Biochemist: A tryptophan stands out among the arginines on one target helix. What protein is this?

Structural biologist: A WhiB family transcriptional regulator from Bifidobacterium. All the structures and binding effects here are computed, not measured in a laboratory.

Biochemist: The target sequence is MGIKRASCAELEKRNPHIADVLWHQAEEGGRRSPKAVDLAIMICMSCPLRMECLADSIANVFDDESIYGGMGRRERQTIAGIMENDGVHARRRDGVDPDKRRLAALEWLRAHRPIVDQVTSMRREYWREDYRKRKARARQAEPVSA

Our 66-residue minibinder starts as LYFFEDDEDFDFFFYYLERFFEEFPPDDVEDLLEVLFDFFGGNPRVYRRLRRFFRRLKRRFRRRRR

Computed backbone of the complex, before any changes:
Amino acid sequence: MGIKRASCAELEKRNPHIADVLWHQAEEGGRRSPKAVDLAIMICMSCPLRMECLADSIANVFDDESIYGGMGRRERQTIAGIMENDGVHARRRDGVDPDKRRLAALEWLRAHRPIVDQVTSMRREYWREDYRKRKARARQAEPVSA
Amino acid sequence: LYFFEDDEDFDFFFYYLERFFEEFPPDDVEDLLEVLFDFFGGNPRVYRRLRRFFRRLKRRFRRRRR
């Protein structure tokens, strides 16, 4: 299988404005769509480089609210803590360079994909429930025919 | 692992996608859709839903151009 670029990187090449709105403007107030962050996460969850992106964000200890590997900051902290409990200390900086920490995180993530999916499962349930509520409101607004 | 585990996943994804596209011109929408086809189009169910969605949006864009 040929290696594809990450979804956000490919979109950034084709349309940097849209990529910025989806992945980076969650931290700014003026142009943010409430749905842009959720859509960005949905796209990242299917990205072929999801685990690589997530591993990189953990090893470099990115602490902003941007989306990496389909995870916000709280989710990244959660998954990093779980791997540390397994002995993979990807965030520990003393004596180990970031590339070695990134590779260790990546290997753990690839071996534990069900755990990664479980950490993000609450977002999926939120999206399903939000959609069901909106659908139910639309039905209540329509007249019932006799 | 695919994001799309059942039919409801398609429904809310395309709901969110359509709301997002209401804020952007057709060229921006087409660029994002091409990326989605590149990453999801290998799955036949996803490809068919994306194709149907794109056709619906193109009809809407043609109406705005008239």

Should I prioritize tyrosine in place of the binder's Phe20, which sits in helix 1 against target Ile18, Val21, Leu22, Ala36 and Leu39?

Structural biologist: No, predicted binding falls, and no reliable pose emerges. That greasy patch probably accommodates a hydroxyl poorly.

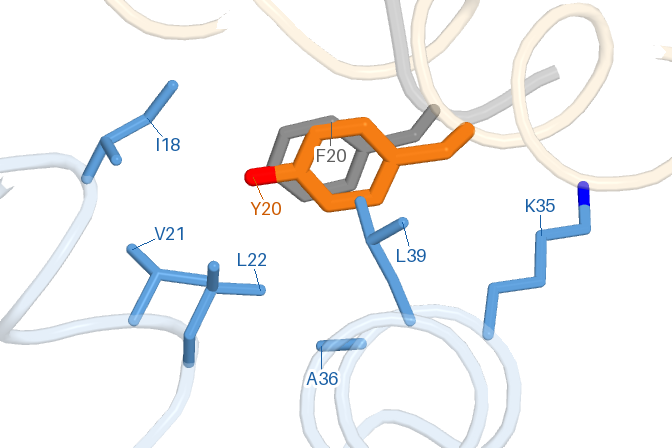
Tyrosine in place of Phe20 near target Ile18, Leu22 and Leu39, with the old side chain gray, the new orange and the target blue. Throughout, dashed lines are the polar contacts of just the one model drawn; the text goes by what most predictions agree on, which may be fewer bonds.

Biochemist: Take glutamate in place of Leu1, leucine in place of Phe3 and valine in place of Leu17. Leu1 has no steady partner, Phe3 lies against target Met42, Met45, Arg124 and Trp127, and Leu17 meets Leu39. What happens to affinity?

Structural biologist: Predicted affinity drops, and the binder's placement becomes uncertain. Shrinking two hydrophobic contacts could explain it, though the edits can't be separated.

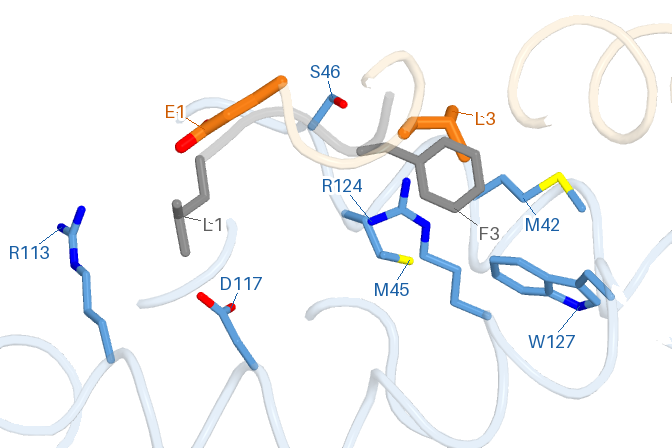
Leucine in place of Phe3 and glutamate in place of Leu1, with target Met42, Met45 and Trp127.

Biochemist: In helix 1, Phe12 touches target Met42, Trp127, Arg128 and Tyr131, while Tyr16 touches Lys35, Asp38, Met42 and Trp127 and hydrogen-bonds to Asp130. Would methionine in place of Phe12 and proline in place of Tyr16 destabilise the complex?

Structural biologist: No, modelled stability stays about level, so we keep the starting design. Methionine loses Met42 and proline only grazes Lys35, but binder Phe4 and Phe14 reach Met42, perhaps compensating.

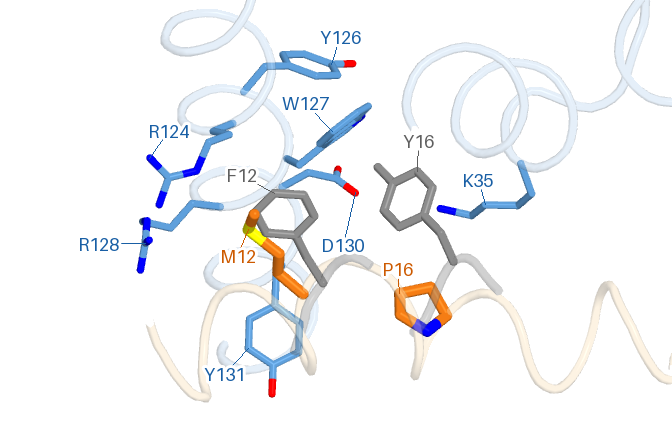
Methionine in place of Phe12 and proline in place of Tyr16, with target Lys35, Trp127 and Tyr131.

Biochemist: Does binding improve with tryptophan in place of Asp11, glutamine in place of Tyr16 and glutamine in place of Phe40? Asp11 touches target Tyr131, Tyr16 reaches Trp127 and Asp130, and Phe40 rests on Ser46.

Structural biologist: No, it is predicted to decline, with no trustworthy pose. Two aromatic contacts are replaced, but the previous design tolerates losing Tyr16, so I can't simply blame that.

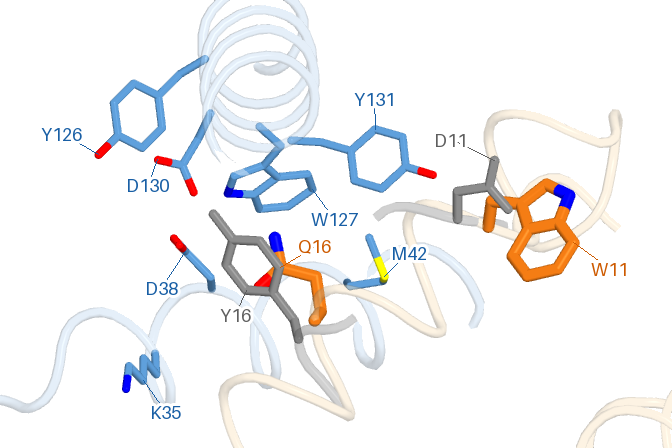
Glutamine in place of Tyr16 and tryptophan in place of Asp11, with target Trp127, Asp130 and Tyr131.

Biochemist: Is glutamine in place of Glu8, isoleucine in place of Phe13 and aspartate in place of Phe39 worth making? Glu8 pairs with target Arg132, Phe13 touches Leu39 and Met42, and Phe39 covers Arg5 through Ser7, Glu10 and Pro48.

Structural biologist: I would deprioritize it: expected binding falls, and the pose is unresolved. Aspartate might repel target Glu10, or the smaller residue 13 might leave a gap.

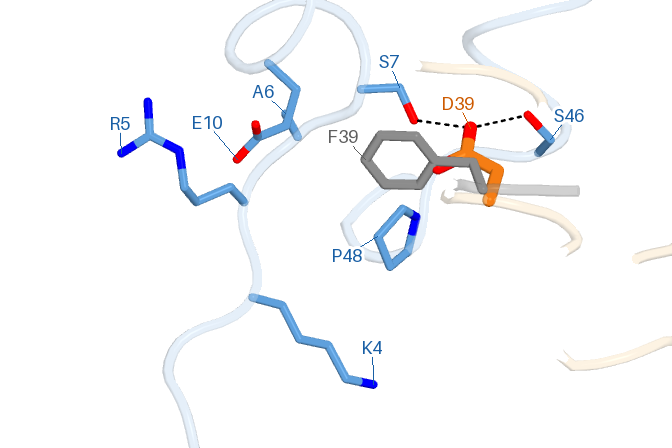
Aspartate in place of Phe39, with target Ser7, Glu10 and Pro48.

Biochemist: What does isoleucine in place of Phe12, beside target Trp127 and Tyr131, do to affinity?

Structural biologist: It raises predicted affinity greatly, and this becomes the working design. Isoleucine touches the same four target residues, so the contacts don't explain the gain. Its compact, branched shape may simply fit better.

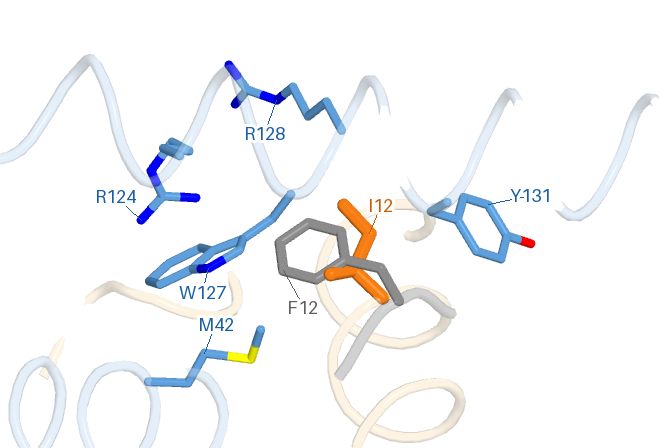
Isoleucine in place of Phe12, with target Met42, Trp127, Arg128 and Tyr131.

Biochemist: Would glutamine in place of Phe39 and alanine in place of Gly41 be destabilising? Phe39, in helix 2, lies around target Ser7, and Gly41 is in a loop without steady contacts.

Structural biologist: No, the complex is predicted to be more stable, and both edits join the working design. Glutamine hydrogen-bonds to target Ser7 and the backbone of Ile43 and Ser46, which plausibly suits this polar edge. Alanine gains no steady partner but might stiffen the loop.

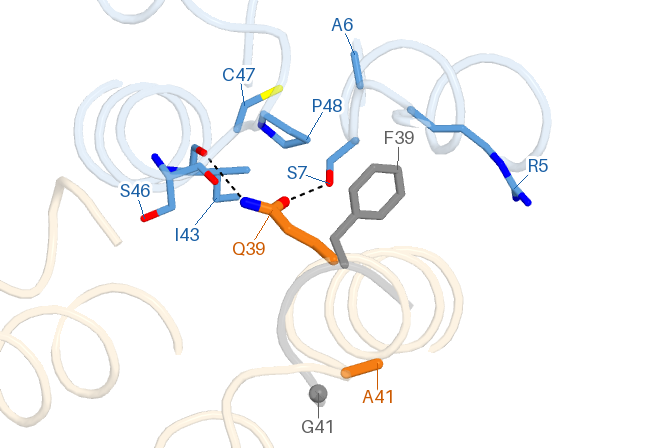
Glutamine in place of Phe39 and alanine in place of Gly41, with target Ser7, Ile43 and Ser46.

Biochemist: Do phenylalanine in place of Glu8, tryptophan in place of Phe20 and phenylalanine in place of Asp28 improve on that? Glu8 pairs with target Arg132, Phe20 fills the greasy patch, and Asp28 hydrogen-bonds to Asn15.

Structural biologist: No, computed binding declines sharply. The salt bridge and hydrogen bond vanish, and tryptophan trades target Ile18 for Lys35, suggesting it is too bulky there. The blame may be shared.

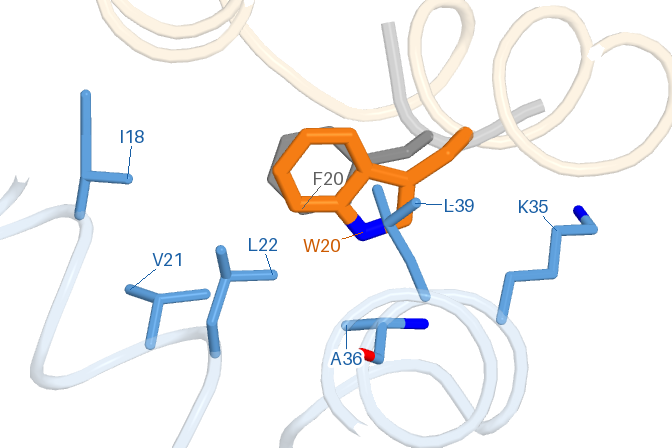
Tryptophan in place of Phe20, with target Ile18, Leu22, Lys35 and Leu39.

Biochemist: Should I prioritize histidine in place of Phe4, a loop residue that only brushes target Ser46?

Structural biologist: No, predicted binding weakens. Histidine skims target Arg124, while binder Phe3 loses Met42, Met45 and its backbone hydrogen bond to Arg124.

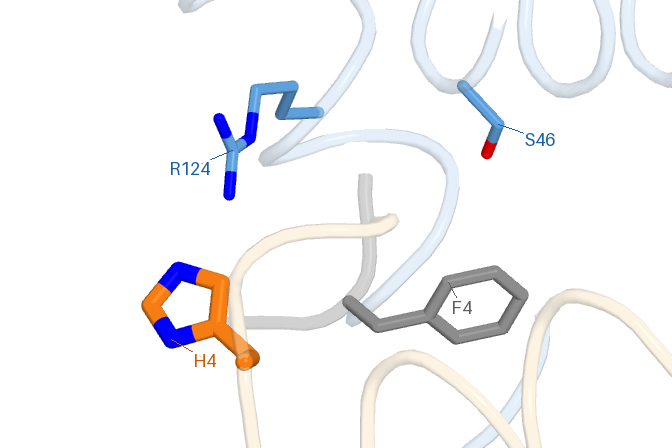
Histidine in place of Phe4, with target Ser46 and Arg124.

Biochemist: And how does aspartate in place of Phe4 affect affinity?

Structural biologist: It lowers it in the prediction. Aspartate finds no lasting partner, and Phe3 loses target Met45, Trp127 and that same hydrogen bond. Both results suggest Phe4 holds its neighbour in position.

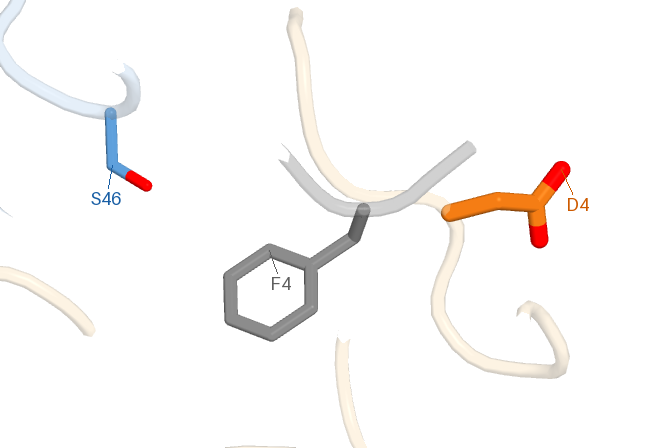
Aspartate in place of Phe4, with target Ser46.

Biochemist: Glu5 pairs with target Arg124 and Arg128, Gln39 has its hydrogen bonds, and Phe40 touches Ser46. Would glutamine in place of Glu5, isoleucine in place of Gln39 and histidine in place of Phe40 destabilise things?

Structural biologist: Yes, the modelled complex is less stable. Isoleucine still touches target Ser7, but the hydrogen bonds and both salt bridges go, and histidine hardly reaches Ser46. Those polar losses are the likely cause.

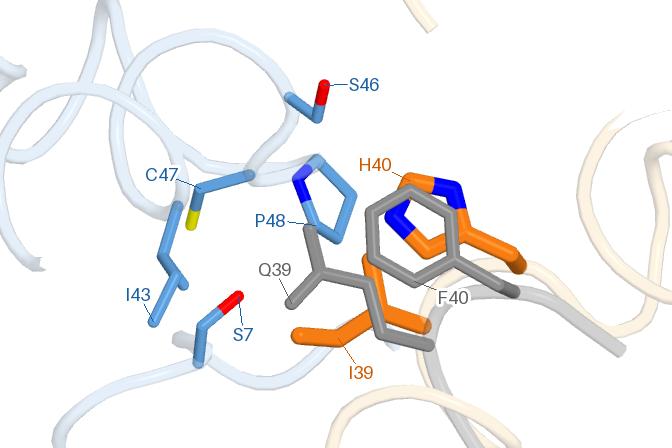
Isoleucine in place of Gln39 and histidine in place of Phe40, with target Ser7, Ile43 and Ser46.

Biochemist: Is binding better with isoleucine in place of Tyr2, glutamate in place of Asp11 and asparagine in place of Asp28? Tyr2 touches target Met45 and Arg113, Asp11 meets Tyr131, and Asp28 contacts Asn15 and Ile18.

Structural biologist: No, it is predicted to be worse. Glutamate adds a hydrogen bond to Tyr131 and asparagine keeps both partners, whereas isoleucine loses Arg113 and nearly loses Met45. I suspect the missing tyrosine.

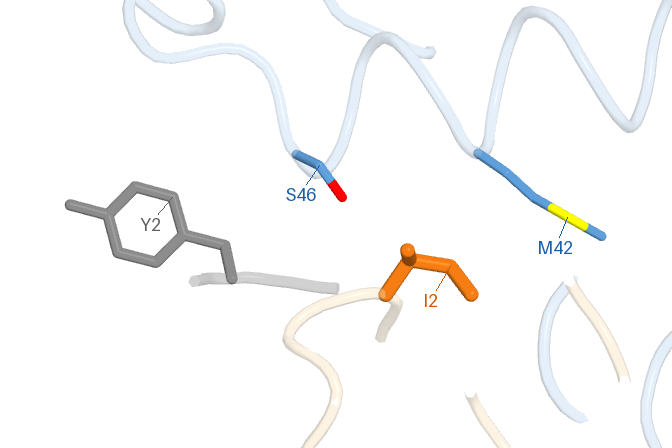
Isoleucine in place of Tyr2 near target Met42 and Ser46, with the old binder overlaid on the new pose.

Biochemist: Would you prioritize lysine in place of Asp6, arginine in place of Tyr15 and arginine in place of Leu32? Asp6 pairs with target Arg128, Tyr15 touches Tyr131 and Arg134, and Leu32 meets Leu22.

Structural biologist: No, predicted binding falls steeply, leaving no dependable pose. Two new positive charges would face arginines and the third a leucine, all plausibly unfavourable.

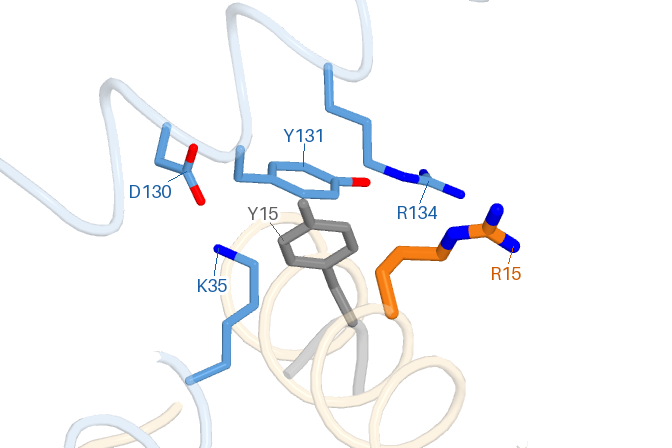
Arginine in place of Tyr15, overlaid on the earlier design's pose, with target Asp130, Tyr131 and Arg134.

Biochemist: In helix 2, Asp28 and Asp31 hydrogen-bond to target Asn15, and Glu34 pairs with Arg14. What do valine in place of Asp28, alanine in place of Asp31 and tyrosine in place of Glu34 do to affinity?

Structural biologist: Expected affinity goes down. Valine keeps target Ile18, but all three polar links disappear, and glancing contacts apparently can't replace them.

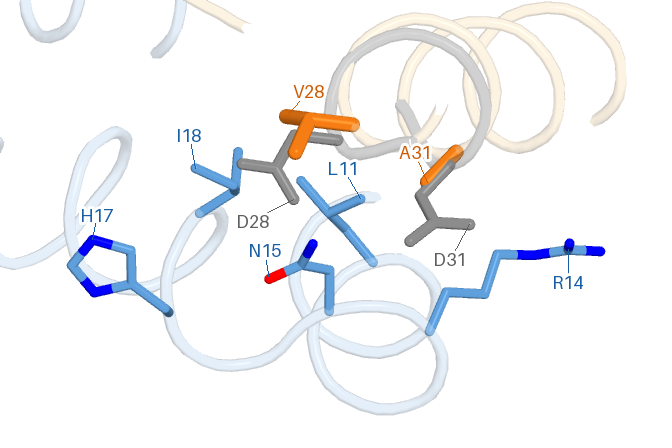
Alanine in place of Asp31 and valine in place of Asp28, with target Arg14, Asn15 and Ile18.

Biochemist: Would isoleucine in place of Glu8, which touches target Tyr131 and pairs with Arg132, destabilise the complex?

Structural biologist: No, predicted stability barely changes, and Glu8 stays. Isoleucine keeps only Tyr131, so that salt bridge seems dispensable.

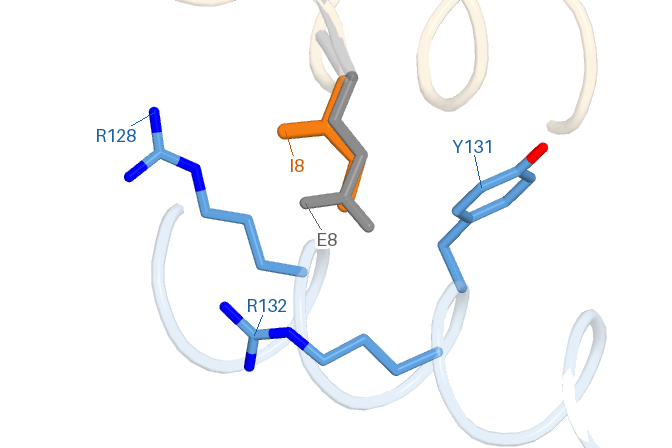
Isoleucine in place of Glu8, with target Arg128, Tyr131 and Arg132.

Biochemist: Does glutamate in place of Asp38, now just grazing target Arg14, improve binding?

Structural biologist: No, computed binding is on a par, so Asp38 stays. The longer side chain pairs with Arg14 but approaches target Glu10, and the effects may cancel.

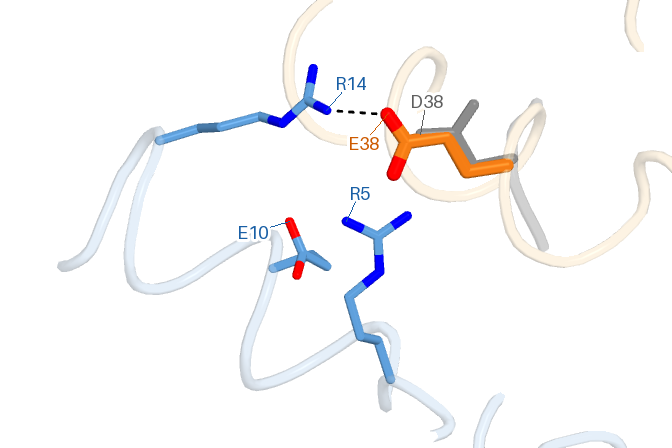
Glutamate in place of Asp38, with target Glu10 and Arg14.

Biochemist: Should I prioritize aspartate in place of Tyr15, isoleucine in place of Phe24 and glutamate in place of Arg45? Tyr15 touches target Tyr131 and Arg134, Phe24 covers Ile18 and Val21, and Arg45, in helix 3, has no steady partner.

Structural biologist: Yes, predicted binding rises, and all three are kept. Aspartate retains Tyr131 and forms a salt bridge with Arg134. Isoleucine keeps Ile18, binder Phe20 regains Val21, and glutamate has no steady contact. The new charge pair may help, but no design isolates it.

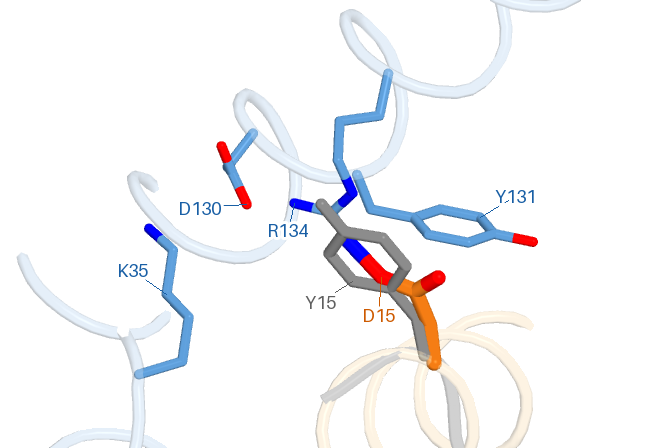
Aspartate in place of Tyr15, with target Lys35, Asp130, Tyr131 and Arg134.

Biochemist: Which design is best overall?

Structural biologist: That one, with a confidently modelled interface and far better predicted binding than the start. It carries Ile12, Asp15, Ile24, Gln39, Ala41 and Glu45, and reads LYFFEDDEDFDIFFDYLERFFEEIPPDDVEDLLEVLFDQFAGNPEVYRRLRRFFRRLKRRFRRRRR

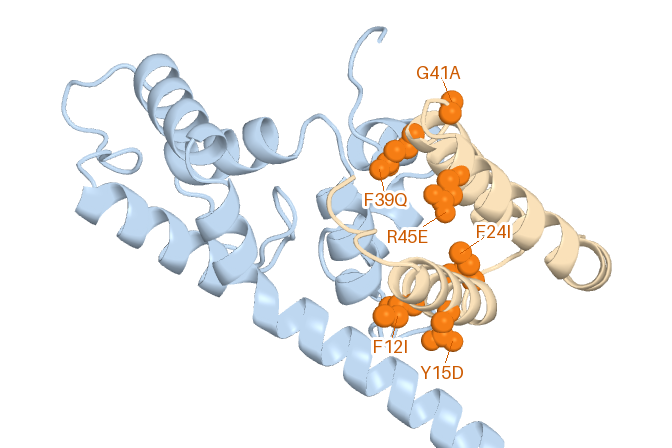
The whole final complex, target pale blue and binder pale orange, with side chains that differ from the start as orange spheres.

Biochemist: So what does this target want?

Structural biologist: The predictions favor a hydrophobic centre with polar edges. On the binder, that means isoleucine at 12 against target Trp127 and Tyr131, phenylalanine at 20 in the patch around Leu22 and Leu39, and aromatics at 2 to 4 near Met45. With less certainty, since those edits come in groups, they favor acids at 5, 6, 15 and 34 facing target arginines, hydrogen-bond partners for Asn15 at 28 and 31, and glutamine at 39. They argue against polar residues at 4, tyrosine at 20, and probably tryptophan there or positive charges facing the arginine-rich helix.